Variants of a helical minibinder against an Lcl C-terminal domain-containing protein

Target, an Lcl C-terminal domain-containing protein from Nitrospinota (possibly one domain of it): MSEASAAPQNTQNNSRFVENDDDTIIDMKRRLIWCRQDSWQLTDKWLSWVQARDYAQELNKKAHGGYKDWRMPTTDEVRSLFDKSQENTDHMGQKAFLVKLFPPGFGFLCWTKETRTKTQAVRFNFRKGGITFDDVYRTSRGATRYCRDIPKSEL

Starting minibinder, 76 residues: RTKAENLALILALPAEIEMVKGQIAALLAKAGDDPSHDQQVELIKLQGKLNRVKRKLADSKAQYERQRTGLIPDNQ

Folding the sequences together gives this model.
């Protein structure tokens, strides 16, 4: 009896989230790569929805993490990062339920790519676990977490 | 990075790119049509590494060119 039990090393479960080496996190369930830091952590600025949408272009220009196809997430994609069993810490030091693999200090209000009207966009709240709507030019505590699809050519 | 450091990267990174490409090819051959979860994770990480090394090479080349042209005599 031996080396089956010496296996080791990484008898890992099939984790949904896996850290990558360059400030990104792999989401195996949704086949996405997320930025490890949100826009607040990346820029030290609160962004309106319009500014957040446009900032994806800056990430793509500089090839953040080696990728040039960053986008704002859908509401469902952001909601999938909410987990009440995992207590993280937001930019104010308050408890928020973002998956704990993501570093603390994020903005607890996360813009998504969806709008309700021409002037109102969706935000997800990591403290409470629901959505709100706000003006697309409102910067107050505006952040987002960029993601990209993992294309079949990389699978 | 200094000019000398950029030149060193320009000379070294092509071999690292080829090594990572080889690791990807070997993993794809081993995994076949139905890679395990761990094989999929490894492939995604290797593809990410390849992208990052390629970017580092491009950045080193661009910075080196700026450093080299800044040394051209002022009478030009």
């Amino acid at each position: 009896m031996s080396e089956a039990s010496a296996a080791p090393q990484n008898t890992q479960n099939n984790s949904r989230f896996v850290e990558n080496d360059d400030d990104t996190i792999i989401d195996m369930k949704r086949r996405l790569i997320w930025c490890r830091q949100d826009s607040w952590q990346l820029t030290d600025k609160w962004l309106s929805w319009v500014q957040a949408r446009d900032y994806a272009q800056e990430l793509n220009k500089k090839a953040h993490g080696g990728y040039k196809d960053w986008r704002m997430p859908t509401t469902d994609e952001v909601r999938s990062l909410f987990d009440k069993s995992q207590e993280n810490t937001d930019h104010m030091g308050q408890k928020a339920f973002l998956v704990k693999l993501f570093p603390p200090g994020f903005g607890f209000l996360c813009w998504t790519k969806e709008t309700r009207t021409k002037t109102q966009a969706v935000r997800f709240n990591f403290r409470k676990g629901g959505i709100t709507f706000d003006d697309v030019y409102r910067t107050s505590r505006g952040a987002t977490r960029y993601c990209r699809d993992i294309p079949k050519s990389e699978l | 990075r200094t000019k000398a450091e950029n030149l060193a990267l320009i000379l070294a990174l092509p071999a690292e790119i080829e090594m990572v490409k080889g690791q990807i090819a070997a993993l794809l051959a081993k995994a076949g049509d139905d890679p395990s979860h761990d094989q999929q994770v490894e492939l995604i990480k290797l593809q990410g590494k390849l992208n990052r090394v390629k970017r580092k090479l491009a950045d080193s080349k661009a910075q080196y060119e700026r450093q080299r042209t800044g040394l051209i005599p002022d009478n030009q």

The binder lay with its second helix across a site of strands, loops and helical segments. Binder His37 met target Asn14, Ser15 and Met28, and binder Gln40 hydrogen-bonded to target Arg31. Binder Val41, Leu43 and Ile44 covered a hydrophobic patch formed by target Val18, Ile26, Met28, Ile150 and Leu155. Further along, binder Gln47, Asn51, Arg52 and Arg55 faced a more polar region comprising target Asp22, Glu154 and the loop from Ala63 to Lys68.

All structures and changes in binding came from computation, not experiment. Each mutant was made from, and compared with, the best design so far, called the reference, which was initially the starting sequence.

The R52M mutant ranked lower than the reference. Binder Arg52 had formed a salt bridge with target Asp22 and rested against Gly65, whereas methionine only grazed Gly65. Methionine is long and flexible but neutral, so the lost charge pairing was the likely cost.

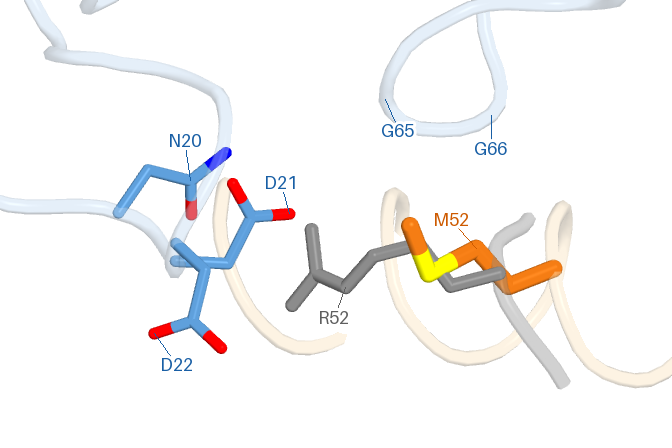
R52M near target Asp21, Asp22 and Gly65, with the old side chain in gray, the new one in orange and target residues in blue. Each close-up shows one of several predicted models, with close polar atoms joined by dashes; the description keeps to bonds found in a majority of the models.

With K45N, predicted affinity fell sharply, and the binder could no longer be placed reliably. Binder Lys45 had made only glancing contact with target Val18, Glu19, Asn20 and Ile26, which does not explain so large an effect. Its reach or charge near an acidic stretch may have mattered.

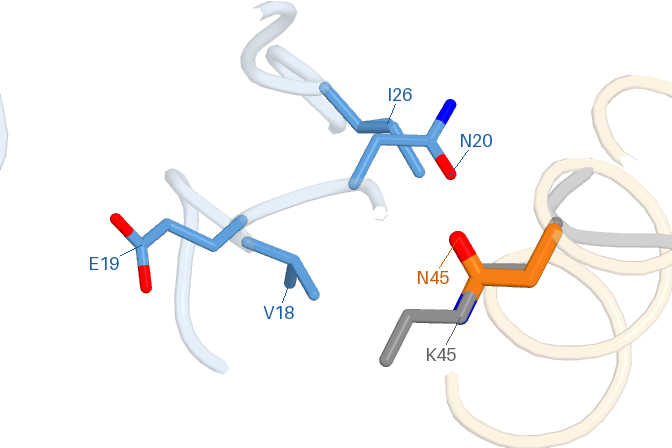
K45N, overlaid on the reference pose, beside target Val18, Glu19, Asn20 and Ile26.

L28E+I44Y+N51S+R52L ranked far lower and gave no dependable binding mode. It put a bulky, partly polar ring at binder position 44 in the hydrophobic patch, removed the charge paired with target Asp22, shortened the side chain at target Gly66 and brought an acid near target Leu155. No single swap could be blamed.

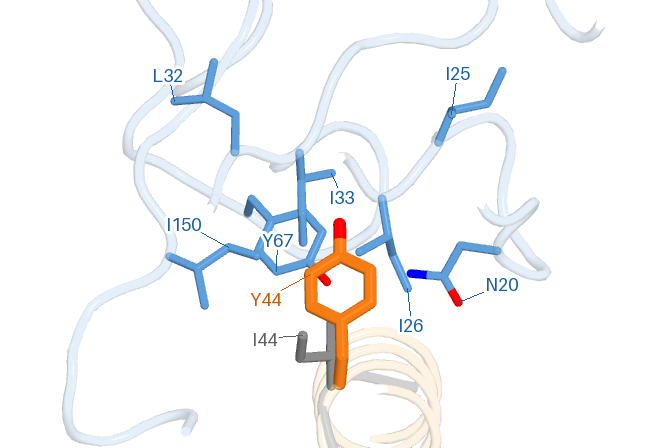
I44Y, overlaid on the reference pose, among target Ile26, Ile33, Tyr67 and Ile150.

I44F alone was expected to hurt binding severely. Binder Ile44 had nestled among target Ile26, Met28, Ile150 and Leu155, and with phenylalanine the arrangement of the complex became uncertain. Both residues are hydrophobic, suggesting that the rigid ring was the wrong size or shape.

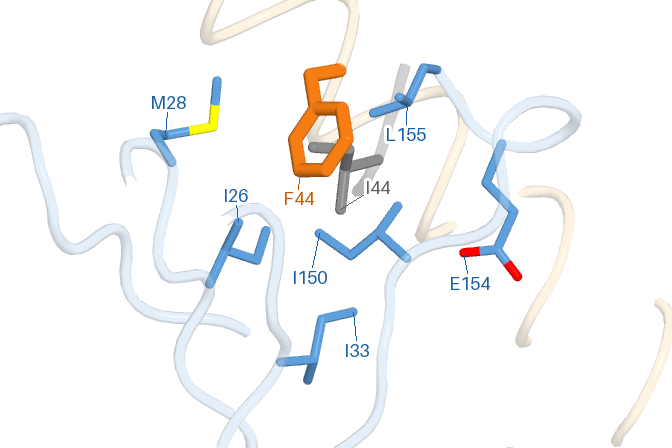
I44F among target Ile26, Met28, Ile150 and Leu155.

The modelled interface also deteriorated greatly with I44M, leaving no trustworthy contacts. Methionine is close to isoleucine in volume but unbranched and more flexible. The patch around target Ile26 and Ile150 therefore seemed to select for shape as well as hydrophobicity.

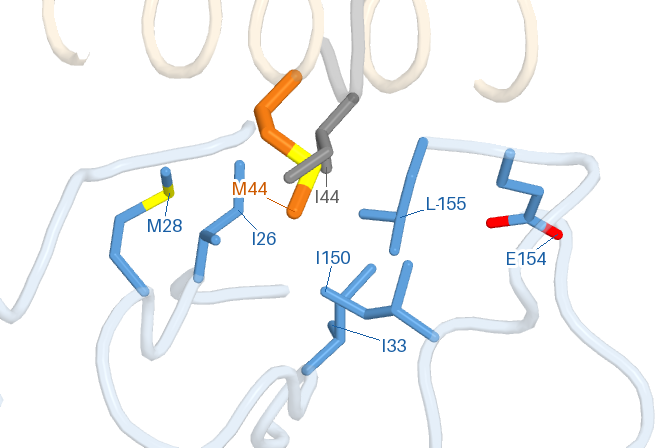
I44M among target Ile26, Met28, Ile33 and Ile150.

For L43F+K45R+N51Y+R52H, predicted affinity fell steeply, and no convincing complex emerged. Rings replaced binder Leu43, which had lain against target Glu154 and Leu155, and binder Asn51 and Arg52, which had met target Gly66 and Asp22, respectively. Crowding and loss of the salt bridge were plausible causes, inseparable here from any effect of K45R.

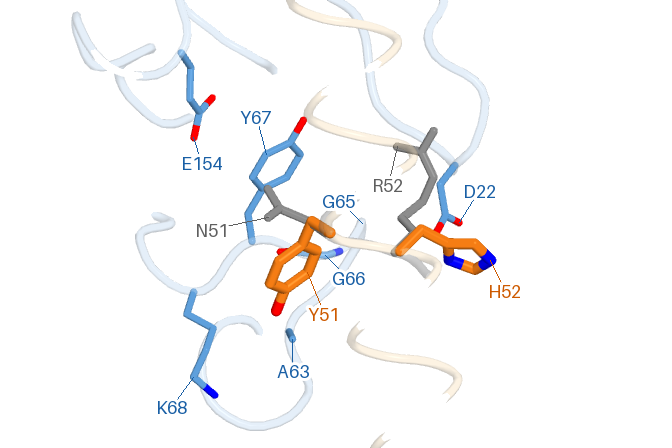
N51Y and R52H, overlaid on the reference pose, near target Asp22, Gly66, Tyr67 and Glu154.

H37T+Q47Y+G48R+R52S ranked far below the reference, with its position on the target unresolved. It replaced the binder residues that had hydrogen-bonded to target Ser15, leaned on Glu154 and paired with Asp22. It also put a long side chain where binder Gly48 had skimmed target Tyr67, possibly with little room to spare.

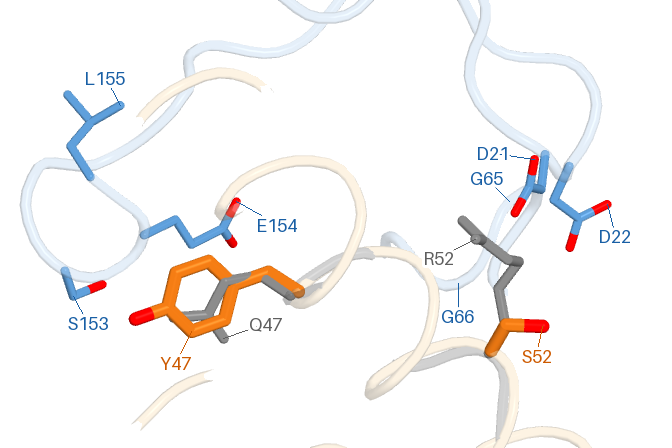
Q47Y and R52S, overlaid on the reference pose, near target Asp22, Gly65, Glu154 and Leu155.

V41Q was expected to hurt considerably. Binder Val41 had sat against target Val18 and Met28, and the glutamine mutant found no well-defined placement. A longer side chain with a polar amide probably suited this close, nonpolar contact poorly.

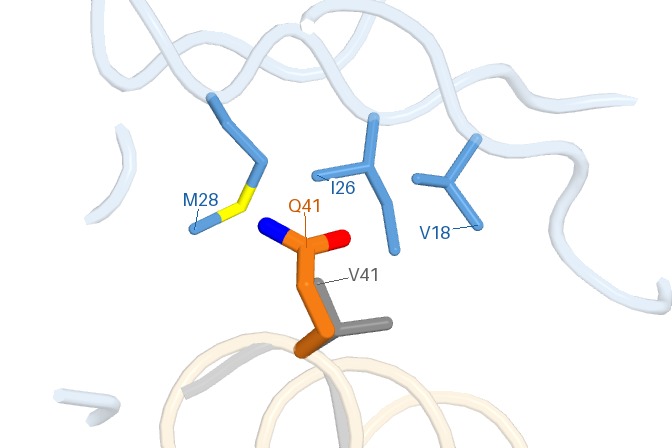
V41Q, overlaid on the reference pose, beside target Val18, Ile26 and Met28.

With I44T+K45R+G48S+R52I, the modelled interface deteriorated so badly that new contacts could not be assigned. Threonine offered less nonpolar surface to target Ile26 and Ile150, and isoleucine could not pair with target Asp22. Either might have contributed, as might the larger side chains at binder positions 45 and 48.

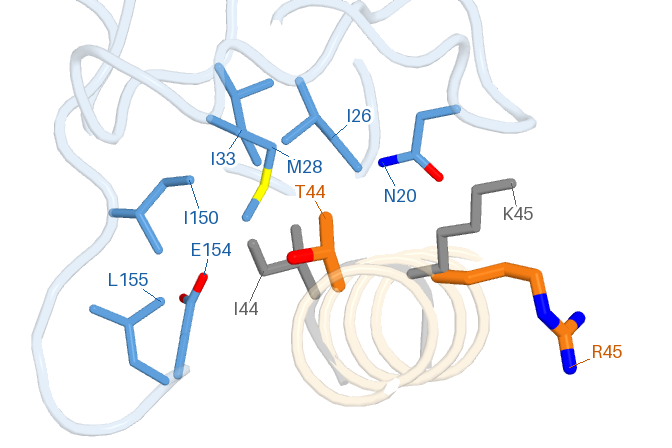
I44T and K45R, overlaid on the reference pose, near target Asn20, Ile26, Met28 and Ile150.

V41F ranked much lower, and its docking was unreliable. Phenylalanine kept binder position 41 hydrophobic, yet fared as poorly as glutamine. Both are larger than valine, which suggested limited space against target Val18 and Met28.

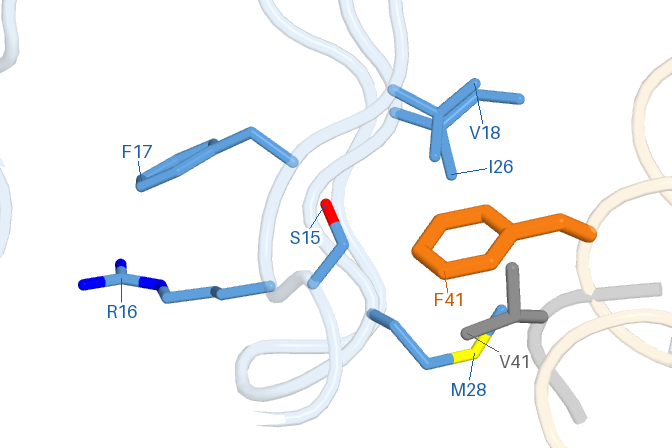
V41F beside target Ser15, Val18, Ile26 and Met28.

Predicted affinity fell with N51E. Binder Asn51 had rested on target Gly66, which glutamate only brushed. The swap also introduced a negative charge near target Glu154, so repulsion may have added to the looser fit.

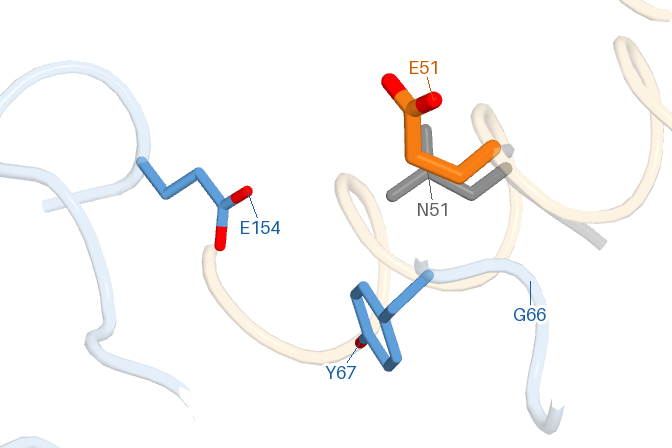
N51E near target Gly66, Tyr67 and Glu154.

The shorter acid in N51D was likewise expected to hurt. Contact with target Gly66 again became marginal, and binder Arg52 drew away from target Gly65. A new hydrogen bond from binder His37 to the backbone of target Asn13 did not compensate. Because aspartate closely matches asparagine in size, charge was the likelier cause.

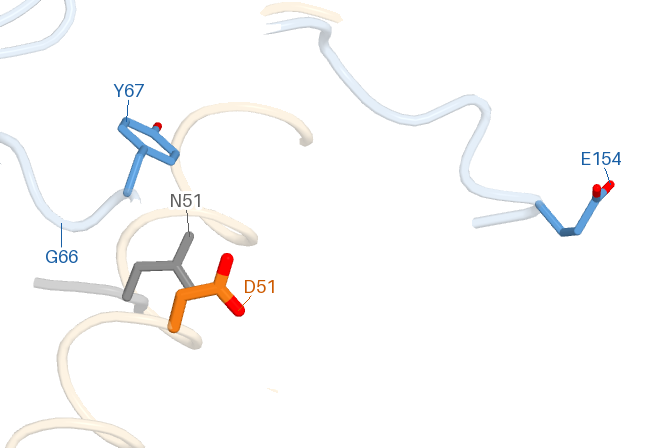
N51D near target Gly66, Tyr67 and Glu154.

H37Y improved the modelled interface, and this mutant became the reference. Like histidine, binder Tyr37 lay against target Asn14 and Met28 and hydrogen-bonded to the backbone of Ser15, although it no longer packed closely against that serine. The contacts did not explain the gain; the larger ring may have covered this edge of the site better.

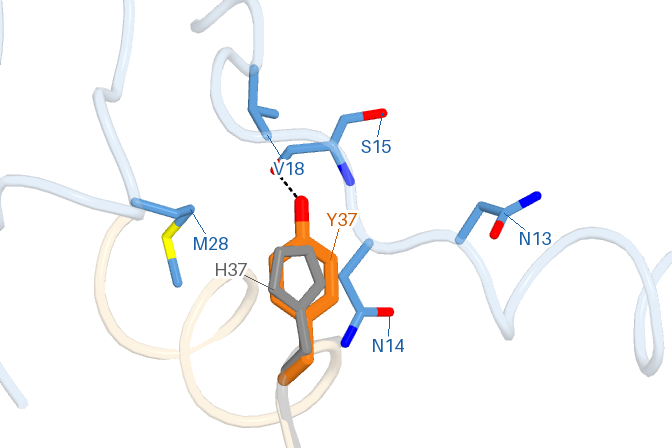
H37Y beside target Asn14, Ser15 and Met28.

K45V, made with Tyr37 in place, ranked lower. In this reference binder Lys45 lay against target Ile26, whereas valine made only faint contact with Ile26 and Asn20. Binder Arg52 also shifted toward target Asp21 and lost its salt bridge with Asp22. As with asparagine, a short, neutral side chain appeared to be a poor substitute for lysine.

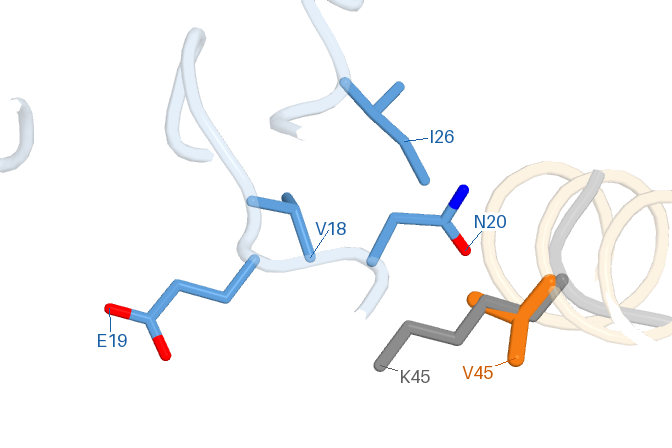
K45V beside target Val18, Glu19, Asn20 and Ile26.

Y37L+Q40N+N51D+R52M caused a large fall in predicted affinity and left the binding geometry in doubt. N51D and R52M had each been unfavorable alone in the starting design. The other swaps removed the ring next to target Asn14 and Met28 and shortened the amide that had reached target Arg31, with unknown individual effects.

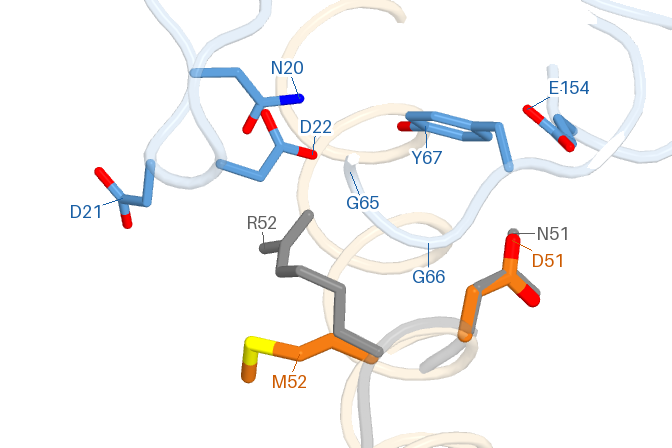
R52M and N51D, overlaid on the reference pose, near target Asp22, Gly65, Gly66 and Glu154.

The modelled interface deteriorated with R52H. Histidine kept no consistent contact with the target, giving up the salt bridge to Asp22 and the packing against Gly65. Binder Asn51 also left target Gly66, although binder Lys45 gained contact with target Asn20. Histidine is shorter than arginine and mostly neutral, so this result, like R52M, pointed to a need for a far-reaching positive charge.

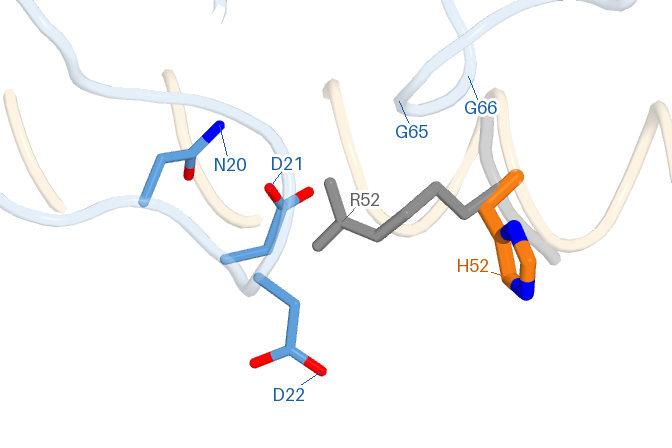
R52H near target Asp21, Asp22, Gly65 and Gly66.

Predicted affinity rose with N51K, which joined H37Y in the reference. Binder Lys51 kept the contact with target Gly66, extended to Tyr67 and formed a salt bridge with Glu154. Its neighbor Arg52 gained a hydrogen bond to the backbone of target Gly65. Since both acids had ranked lower here, charge complementarity with target Glu154 was a consistent explanation.

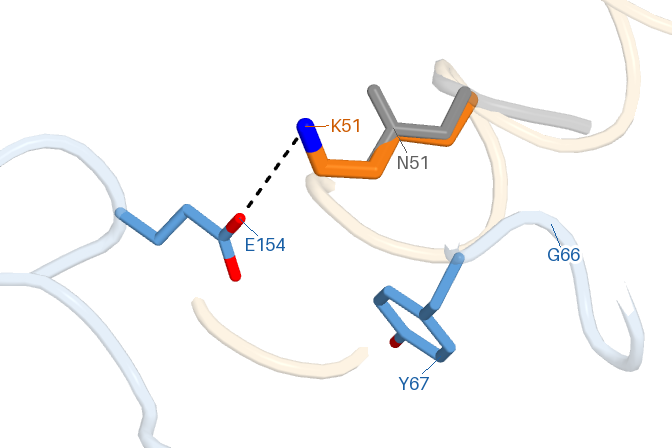
N51K near target Gly66, Tyr67 and Glu154.

V41A+L43V+I44L+Q47V was expected to hurt greatly, and no credible placement was obtained. The swaps trimmed the binder side chains facing target Val18, Met28, Glu154 and Leu155, and moved the branch point of the one facing Ile26 and Ile150. All the new residues were nonpolar, so poorer fit seemed likely, though valine's low helix propensity may also have counted.

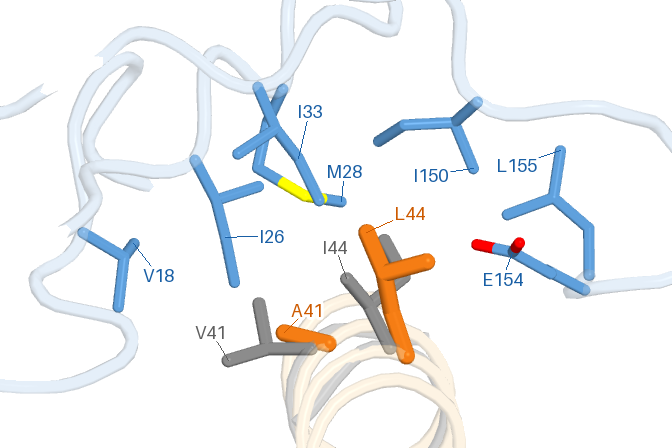
I44L and V41A, overlaid on the reference pose, among target Val18, Ile26, Met28 and Ile150.

M19E+L28R+R55V+P73H ranked higher, and all four swaps were kept. On the binder's first helix, Leu28 had lacked any persistent target contact, whereas Arg28 hydrogen-bonded to the backbone of target Ser153 and Leu155. Binder Val55 preserved the contact with target Ala63 while removing a positive charge close to target Lys68. Binder positions 19 and 73 did not steadily engage the target before or after. The new hydrogen bonds and reduced repulsion were both plausible contributors, but neither was tested alone.

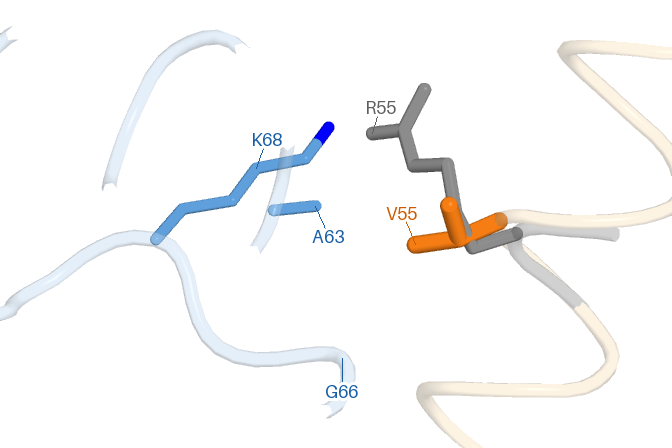
R55V near target Ala63, Gly66 and Lys68.

The best design overall carried M19E+L28R+H37Y+N51K+R55V+P73H. It ranked far above the start, and its interface was predicted with confidence. In this complex, binder Arg52 paired with target Asp21 instead of Asp22, and binder Lys51 kept its salt bridge with target Glu154 despite lying near the like charge of target Arg148.

Sequence of the best design: RTKAENLALILALPAEIEEVKGQIAALRAKAGDDPSYDQQVELIKLQGKLKRVKVKLADSKAQYERQRTGLIHDNQ

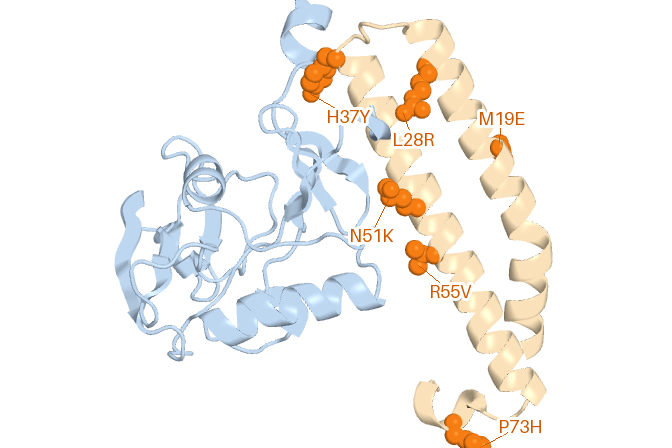
The whole final complex, with the target in pale blue, the binder in pale orange and side chains that differ from the start as orange spheres.

Overall, the predictions favored a helix presenting compact, branched hydrophobic side chains to the patch around target Ile26 and Met28. Binder Val41 and Ile44 formed this center, flanked by Leu43 on target Leu155 and Gln47 on target Glu154. Every single swap tried at the center ranked far lower, arguing against aromatic rings at either position, glutamine at 41 and methionine at 44. At one edge, tyrosine was preferred to histidine at binder position 37, against target Asn14, Ser15 and Met28.

Beyond the patch, the predictions favored long, positively charged binder residues: Lys45 near target Ile26 and Asn20, Lys51 at target Glu154, and Arg52 at target Asp21 or Asp22. They disfavored short neutral residues at 45, acids at 51 and loss of the charge at 52. With less certainty, because the swaps were tested together, they supported an arginine at binder position 28 reaching the target's C-terminal backbone, and a small neutral residue at 55, where a positive charge would lie close to target Lys68.